A tyrosine lying close to a cysteine and several other hydrophobic side chains marked the binding site on the target, a T9SS type A sorting domain-containing protein from Ignavibacteriota. The binder was a 91-residue minibinder. All structures and binding outcomes were estimated by computation, and none was measured.

Target sequence: MSVSLTDSTDVTTLVTTPYSNLDGISLDRNDHVYCSSYSGNLVFRYDINFASSPAVVVNTGLSAPADIYVNRGTDTLAVPNAGNNTVSFIPLTVPTTIQQTNNIADGYSLKQNYPNPFNPSTNISFEIKKKGLVTLKVYDILGNEVASLVNEELNSGSYNITFDASNFTSGVYFYELRSGSFKDTKKMLLVK

Starting binder: EKYLLFRYKDGKATAVPVDEKLSPEEMLAKAEKNPGKPLKKAPYVYDPEKKTLLVVVAEYDEDGNQIGPAKIIRANLKGLSDDFLFRYKLN

In the starting model, the binder's fifth and sixth strands paired with the target's N-terminal stretch through backbone hydrogen bonds, and binder Ile72 rested against target Tyr46. Each mutant was made from, and compared with, the best design up to that point, called the reference.

The Leu28Met+Tyr44Ser substitutions were predicted to enhance affinity for the target. Met28, in the binder's first helix, lay against target Val3 as leucine had, and position 44 only grazed target Ile25 before and after. Elsewhere, binder Pro24 reached target Leu5 and binder Val45 reached target Ser26, while binder Leu80 lost contact. The benefit may have been indirect and could not be assigned to either mutation. This mutant became the reference.

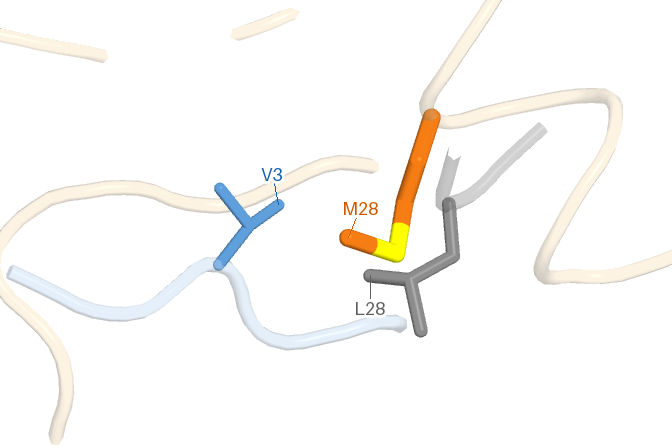
Leu28Met beside target Val3, with the old side chain in gray, the new one in orange and target residues in blue. Only one of the repeated predictions is pictured each time, with dashes for its possible hydrogen bonds; the text goes by what most predictions agree on, which may be fewer bonds.

In mutant Ile73Val+Leu85Ser, predicted binding was preserved. On the fifth strand, the shorter Val73 traded a contact with target Thr13 for faint brushes with nearby residues. On the sixth, Ser85 still met target Leu5 but gave up Val3 and the backbone hydrogen bonds to Ser4 and Thr6. The contacts did not explain why these losses cost so little. The reference was kept.

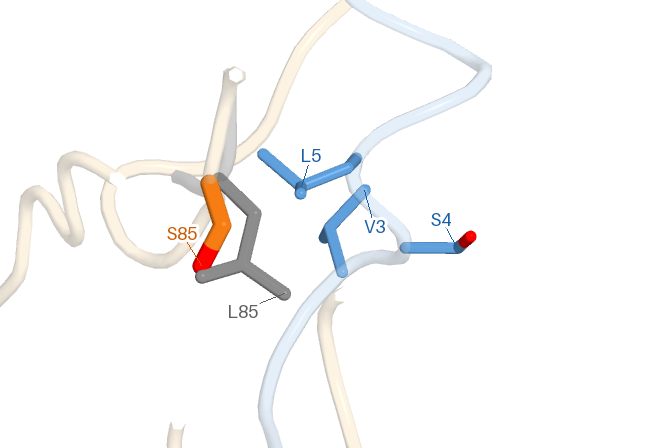
Leu85Ser with target Val3, Ser4 and Leu5.

Grafting Val45Asp+Arg74Asp onto the reference loosened its modelled grip on the target. Val45, on the third strand, had covered target Ile25, Ser26 and Leu27, and aspartate left all of them. Asp74 retained arginine's backbone hydrogen bond to target Thr12 and its contact with Leu14. A carboxylate is costly to bury against aliphatic side chains, so position 45 was the likelier cause, though it was not tested alone. Both mutations were dropped.

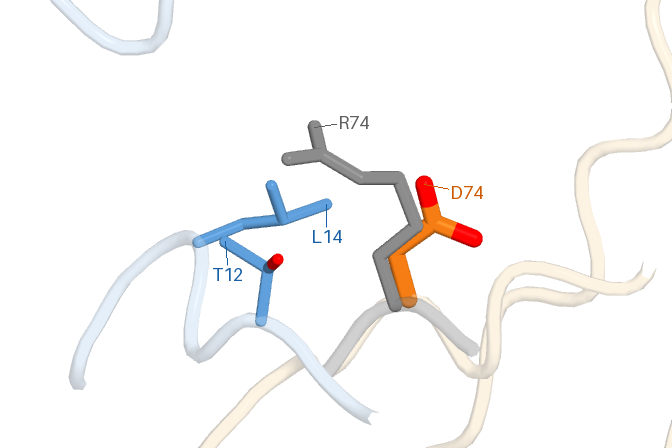
Arg74Asp with target Thr12 and Leu14.

The Pro69Leu+Arg74Tyr variant was computed to be neither stronger nor weaker than the reference. Leu69, in the loop before the fifth strand, took over proline's contact with target Thr16. Tyr74 still hydrogen-bonded to target Thr12 through the backbone and lay against Leu14. Neither side chain found a new partner, which fitted the neutral result, and neither was retained.

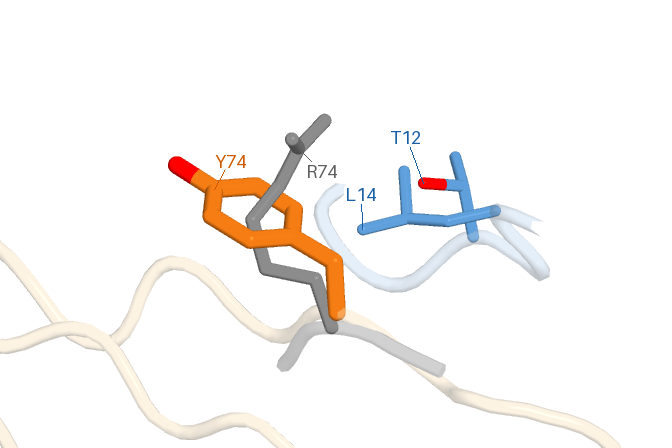
Arg74Tyr with target Thr12 and Leu14.

The Gln66Lys+Phe86His substitutions sharply reduced predicted affinity. Gln66, in a loop, had touched target Ser20 and hydrogen-bonded to the backbone of Asn21, whereas lysine hardly reached Asn21. Phe86, on the sixth strand, had leaned on target Val11, but the more polar histidine held no stable contact. The binder shifted on the target, and the salt bridge from binder Lys50 to target Asp31 broke. Either mutation could have been responsible, and both were discarded.

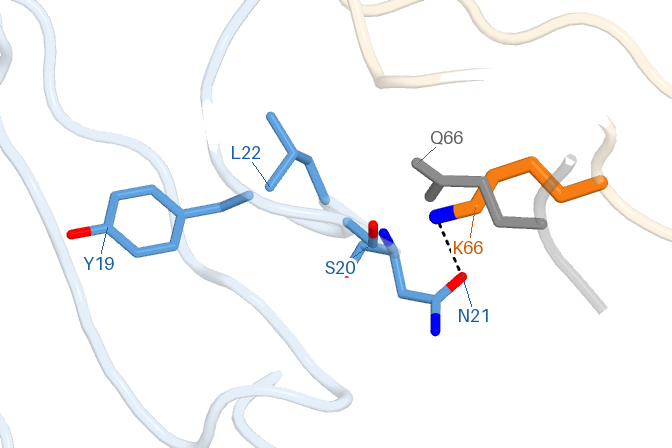
Gln66Lys with target Tyr19, Ser20, Asn21 and Leu22.

Mutant Pro24Met+Leu85Ile showed enhanced binding in the prediction. Met24, in the first helix, kept proline's contact with target Leu5. Ile85 released Leu5 but held target Val3 and the backbone hydrogen bonds to Ser4 and Thr6. Beta-branched residues favor strands, so isoleucine may have steadied this pairing, although the mutations were not separated here. The mutant became the reference.

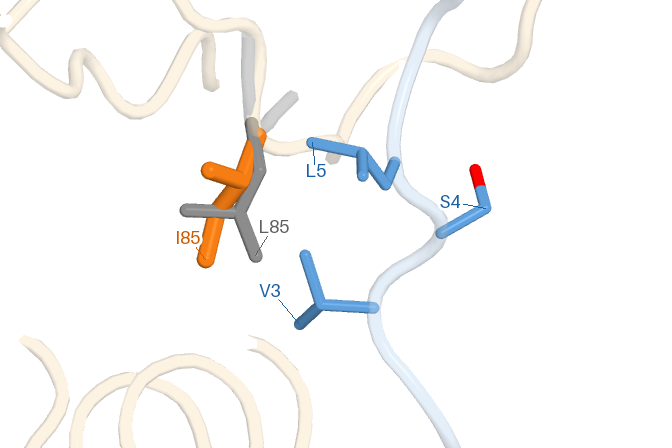
Leu85Ile with target Val3, Ser4 and Leu5.

Adding Pro69Gln+Phe86Thr greatly loosened the predicted grip. Gln69 stayed on target Thr16 and gained a hydrogen bond to the backbone of Thr17. Thr86 made no lasting contact, and the binder moved, its helix losing target Val3, Ser4 and Leu5. Phe86 had only skimmed the target in this reference, yet both mutants lacking it had shifted and fallen far. Its ring may have supported the binder's own structure, though it was never changed alone. The reference stood.

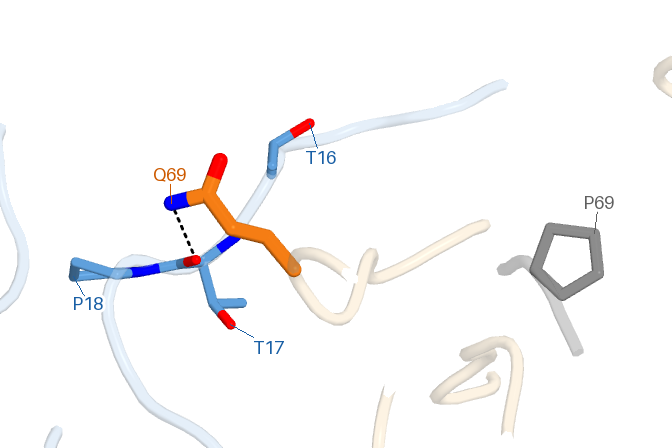
Pro69Gln with target Thr16, Thr17 and Pro18, the old binder laid onto the new pose.

Built from the same reference, the Ala75Phe+Asn76His variant was expected to be the weaker binder. Alanine had made little contact, while Phe75 reached from the fifth strand to target Thr6, Ser8 and Val11. His76 touched target Asp10 but lacked asparagine's backbone hydrogen bond to it. The added bulk may have disturbed the end of the strand pairing, and the mutant was set aside.

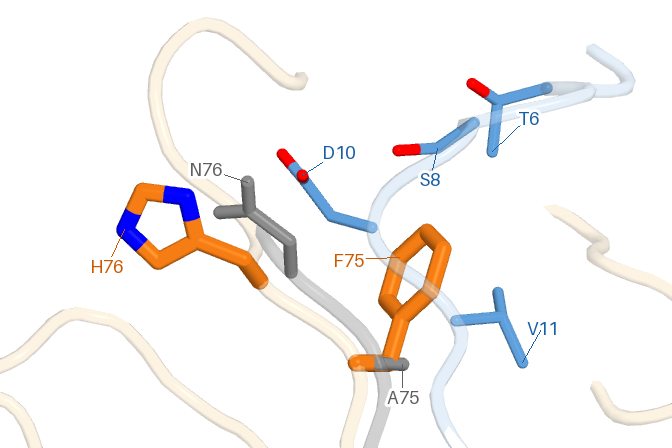
Ala75Phe+Asn76His with target Thr6, Ser8, Asp10 and Val11.

The Ala70Phe+Phe84Leu substitutions lowered computed affinity. Phe70, in a loop, kept alanine's hydrogen bonds to target Thr17 and contact with Leu22, and spread onto Ser20 and Asn21. Binder Gln66 meanwhile lost target Ser20, perhaps displaced by the ring. On the sixth strand, Leu84 failed to keep phenylalanine's contact with target Thr6. Either change could have mattered, and neither was kept.

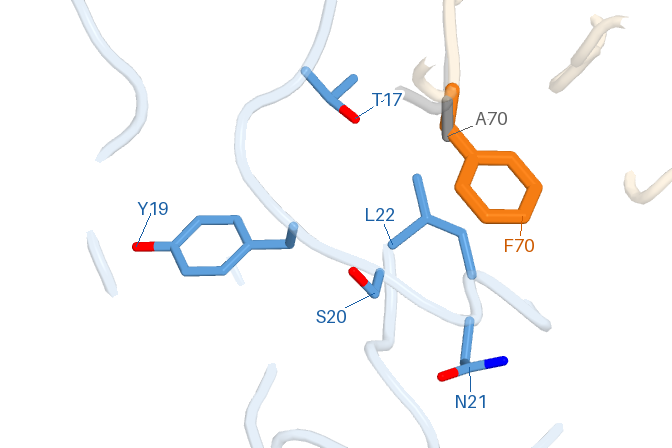
Ala70Phe with target Thr17, Tyr19, Ser20, Asn21 and Leu22.

For mutant Arg7His+Ile72Phe, predicted binding was diminished. Arg7, on the first strand, had just brushed target Val3, and histidine lost even that. Ile72 had sat against target Val15, Thr17 and Tyr46. Phenylalanine kept these and the backbone hydrogen bonds to Leu14 and Val15, and extended to Cys35, Phe44 and Phe50. The ring may have crowded this pocket, but His7 could also have contributed. The reference was unchanged.

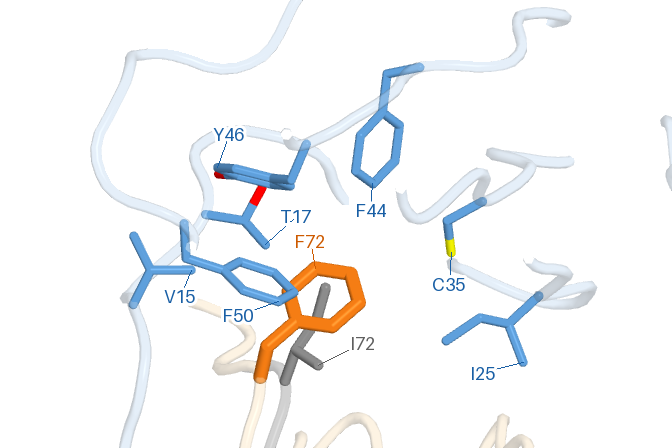
Ile72Phe with target Val15, Thr17, Ile25, Cys35, Phe44, Tyr46 and Phe50.

Grafting on Lys50Glu+Ile73Thr weakened the modelled hold on the target. Lys50, in a loop, had formed a salt bridge with target Asp31, and glutamate made no steady contact. Thr73 touched target Thr13 in place of Val11. Binder Asp47 already lay near target Asp31, so another negative charge was plausibly unwelcome, although the loss of hydrophobic contact at 73 may have shared the blame. Both were dropped.

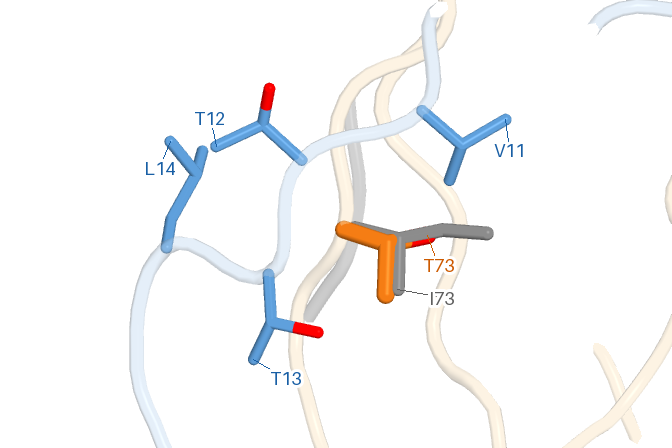
Ile73Thr with target Val11, Thr12, Thr13 and Leu14.

The Met28Leu+Ala75Val variant was predicted to be the stronger binder. The restored Leu28 lay on target Val3, where methionine had most recently met Ser4 and Leu5. Val75, like alanine, only skirted target Asp10 and Val11, while binder Ile72 gained target Ile25. Valine may have stiffened the strand without the bulk of phenylalanine, but its share of the gain was not isolated. This mutant became the reference.

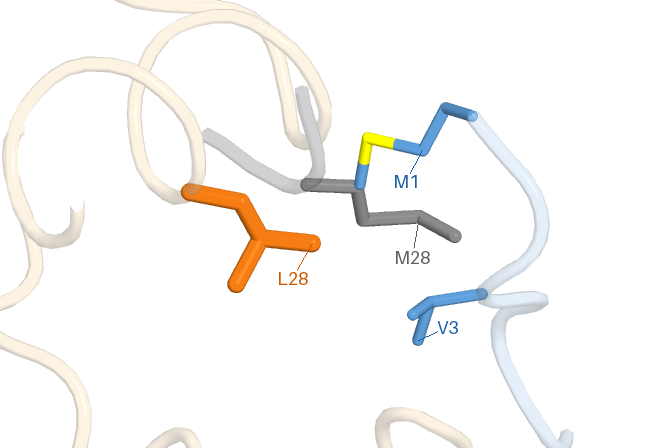
Met28Leu with target Met1 and Val3, the old binder laid onto the new pose.

The Arg74His substitution reduced predicted affinity. Histidine kept the backbone hydrogen bond to target Thr12 and the contact with Leu14, as aspartate and tyrosine had, although binder Ile72 lost target Ile25. The side chain at 74 evidently mattered, but its own contacts did not show why. Arginine stayed.

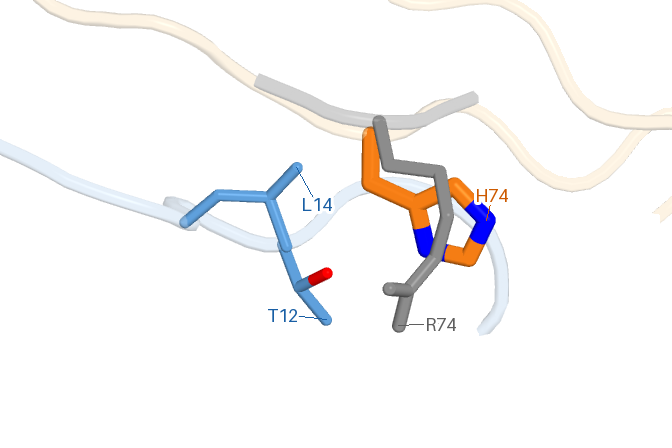
Arg74His with target Thr12 and Leu14.

In mutant Arg7Tyr, computed binding was diminished. Tyrosine lost arginine's glancing contact with target Val3, and binder Phe84 came off target Thr6. So faint a contact hardly explained the decline, which may have been indirect. The result also cautioned against blaming Phe72 alone for the Arg7His+Ile72Phe outcome. Arg7 was retained.

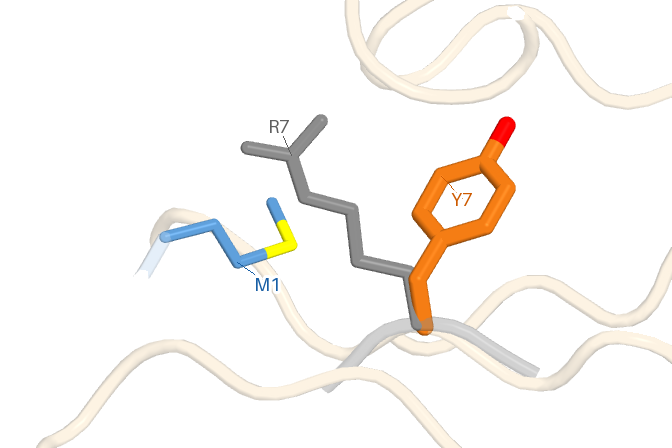
Arg7Tyr with target Met1, the old binder laid onto the new pose.

Grafting Met24Pro onto the reference improved its predicted grip. Proline met target Leu5 as methionine had, and neighboring binder Glu25 gained a hydrogen bond to that leucine's backbone. Binder Asp83 and Ile85 added contacts with target Val3 and Ser4, respectively. Proline's rigidity may have helped position the helix. The reversal also suggested that Ile85 had driven the earlier gain with Met24. This mutant became the reference.

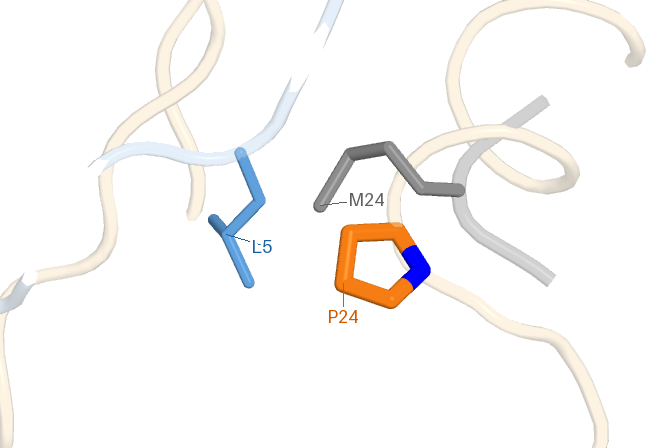
Met24Pro with target Leu5.

The Pro69Thr+Ile72Trp variant was modelled as a much weaker binder. Thr69 scarcely reached target Thr16, on which proline had rested. Trp72 kept the backbone hydrogen bonds and extended beyond isoleucine's partners to target Val33, Cys35, Phe44 and Phe50, while binder Glu25, Val45 and Asp47 each lost a contact. As with phenylalanine, a ring in this pocket accompanied a worse prediction, suggesting overfilling, though Thr69 could not be excluded. Both were discarded.

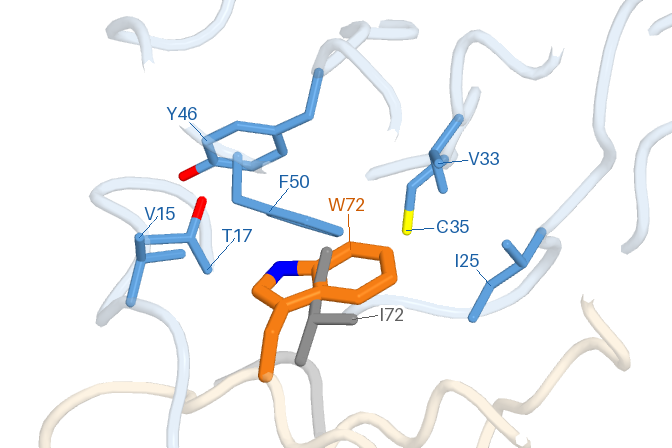
Ile72Trp with target Val15, Thr17, Ile25, Val33, Cys35, Tyr46 and Phe50.

The Asp83Leu+Tyr88Trp substitutions, both on the sixth strand, strongly reduced predicted affinity. Leu83 met target Met1 instead of Val3. Trp88, lacking tyrosine's hydroxyl, lost the hydrogen bond to target Thr13, and binder Glu25 and Arg87 let go of target Leu5. Together the mutations seemed to have unsettled the hold on the target's N-terminal stretch, and neither was kept.

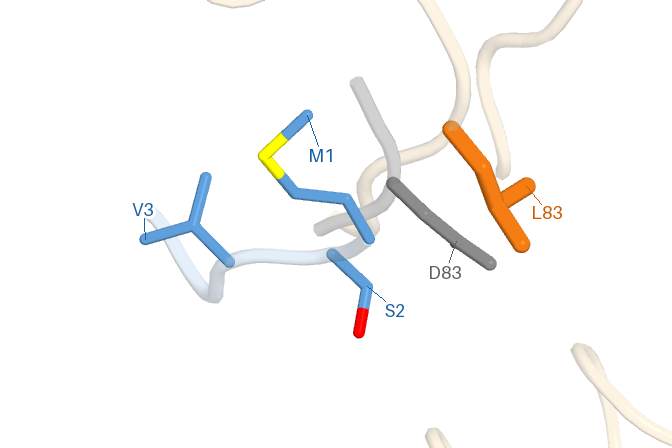
Asp83Leu with target Met1, Ser2 and Val3.

The best design overall was the reference established by Met24Pro. It differed from the start by Tyr44Ser+Ala75Val+Leu85Ile, had a confidently modelled interface and was predicted to bind far better.

Final binder: EKYLLFRYKDGKATAVPVDEKLSPEEMLAKAEKNPGKPLKKAPSVYDPEKKTLLVVVAEYDEDGNQIGPAKIIRVNLKGLSDDFIFRYKLN

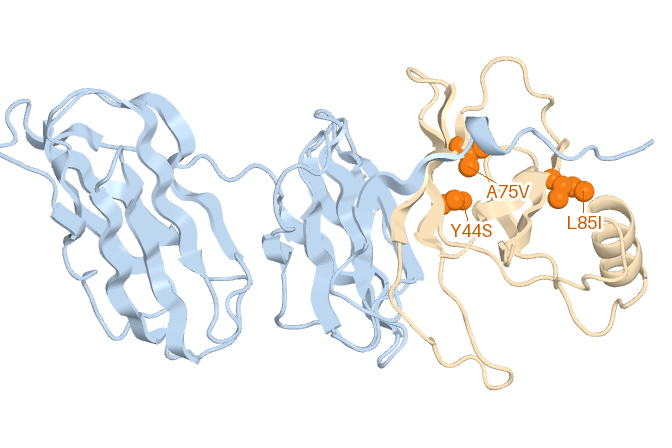
The final complex, with the target in pale blue, the binder in pale orange and the side chains that differ from the start as orange spheres.

The predictions favored a binder that paired with the target's backbone, using positions 70, 72, 74 and 76 along target Asp10 to Thr17 and position 85 at target Ser4 and Thr6. They favored moderately sized aliphatic side chains around that pairing: Ile72 against target Val15, Ile25 and Tyr46, Val45 over target Ile25 to Leu27, and Ile85, Pro24 and Leu28 around target Val3 to Leu5. The favored polar contacts ran from binder Lys50 to target Asp31, from binder Gln66 to the backbone of target Asn21, and from binder Tyr88 to target Thr13. Single mutations supported Pro24, Arg7 and Arg74, whereas the other preferences rested on paired changes. On that evidence, the changes to avoid were acidic residues at 45 or 50, replacement of Phe86, and aromatic rings at 70, 72 or 75, where wider contact never came with better predicted binding.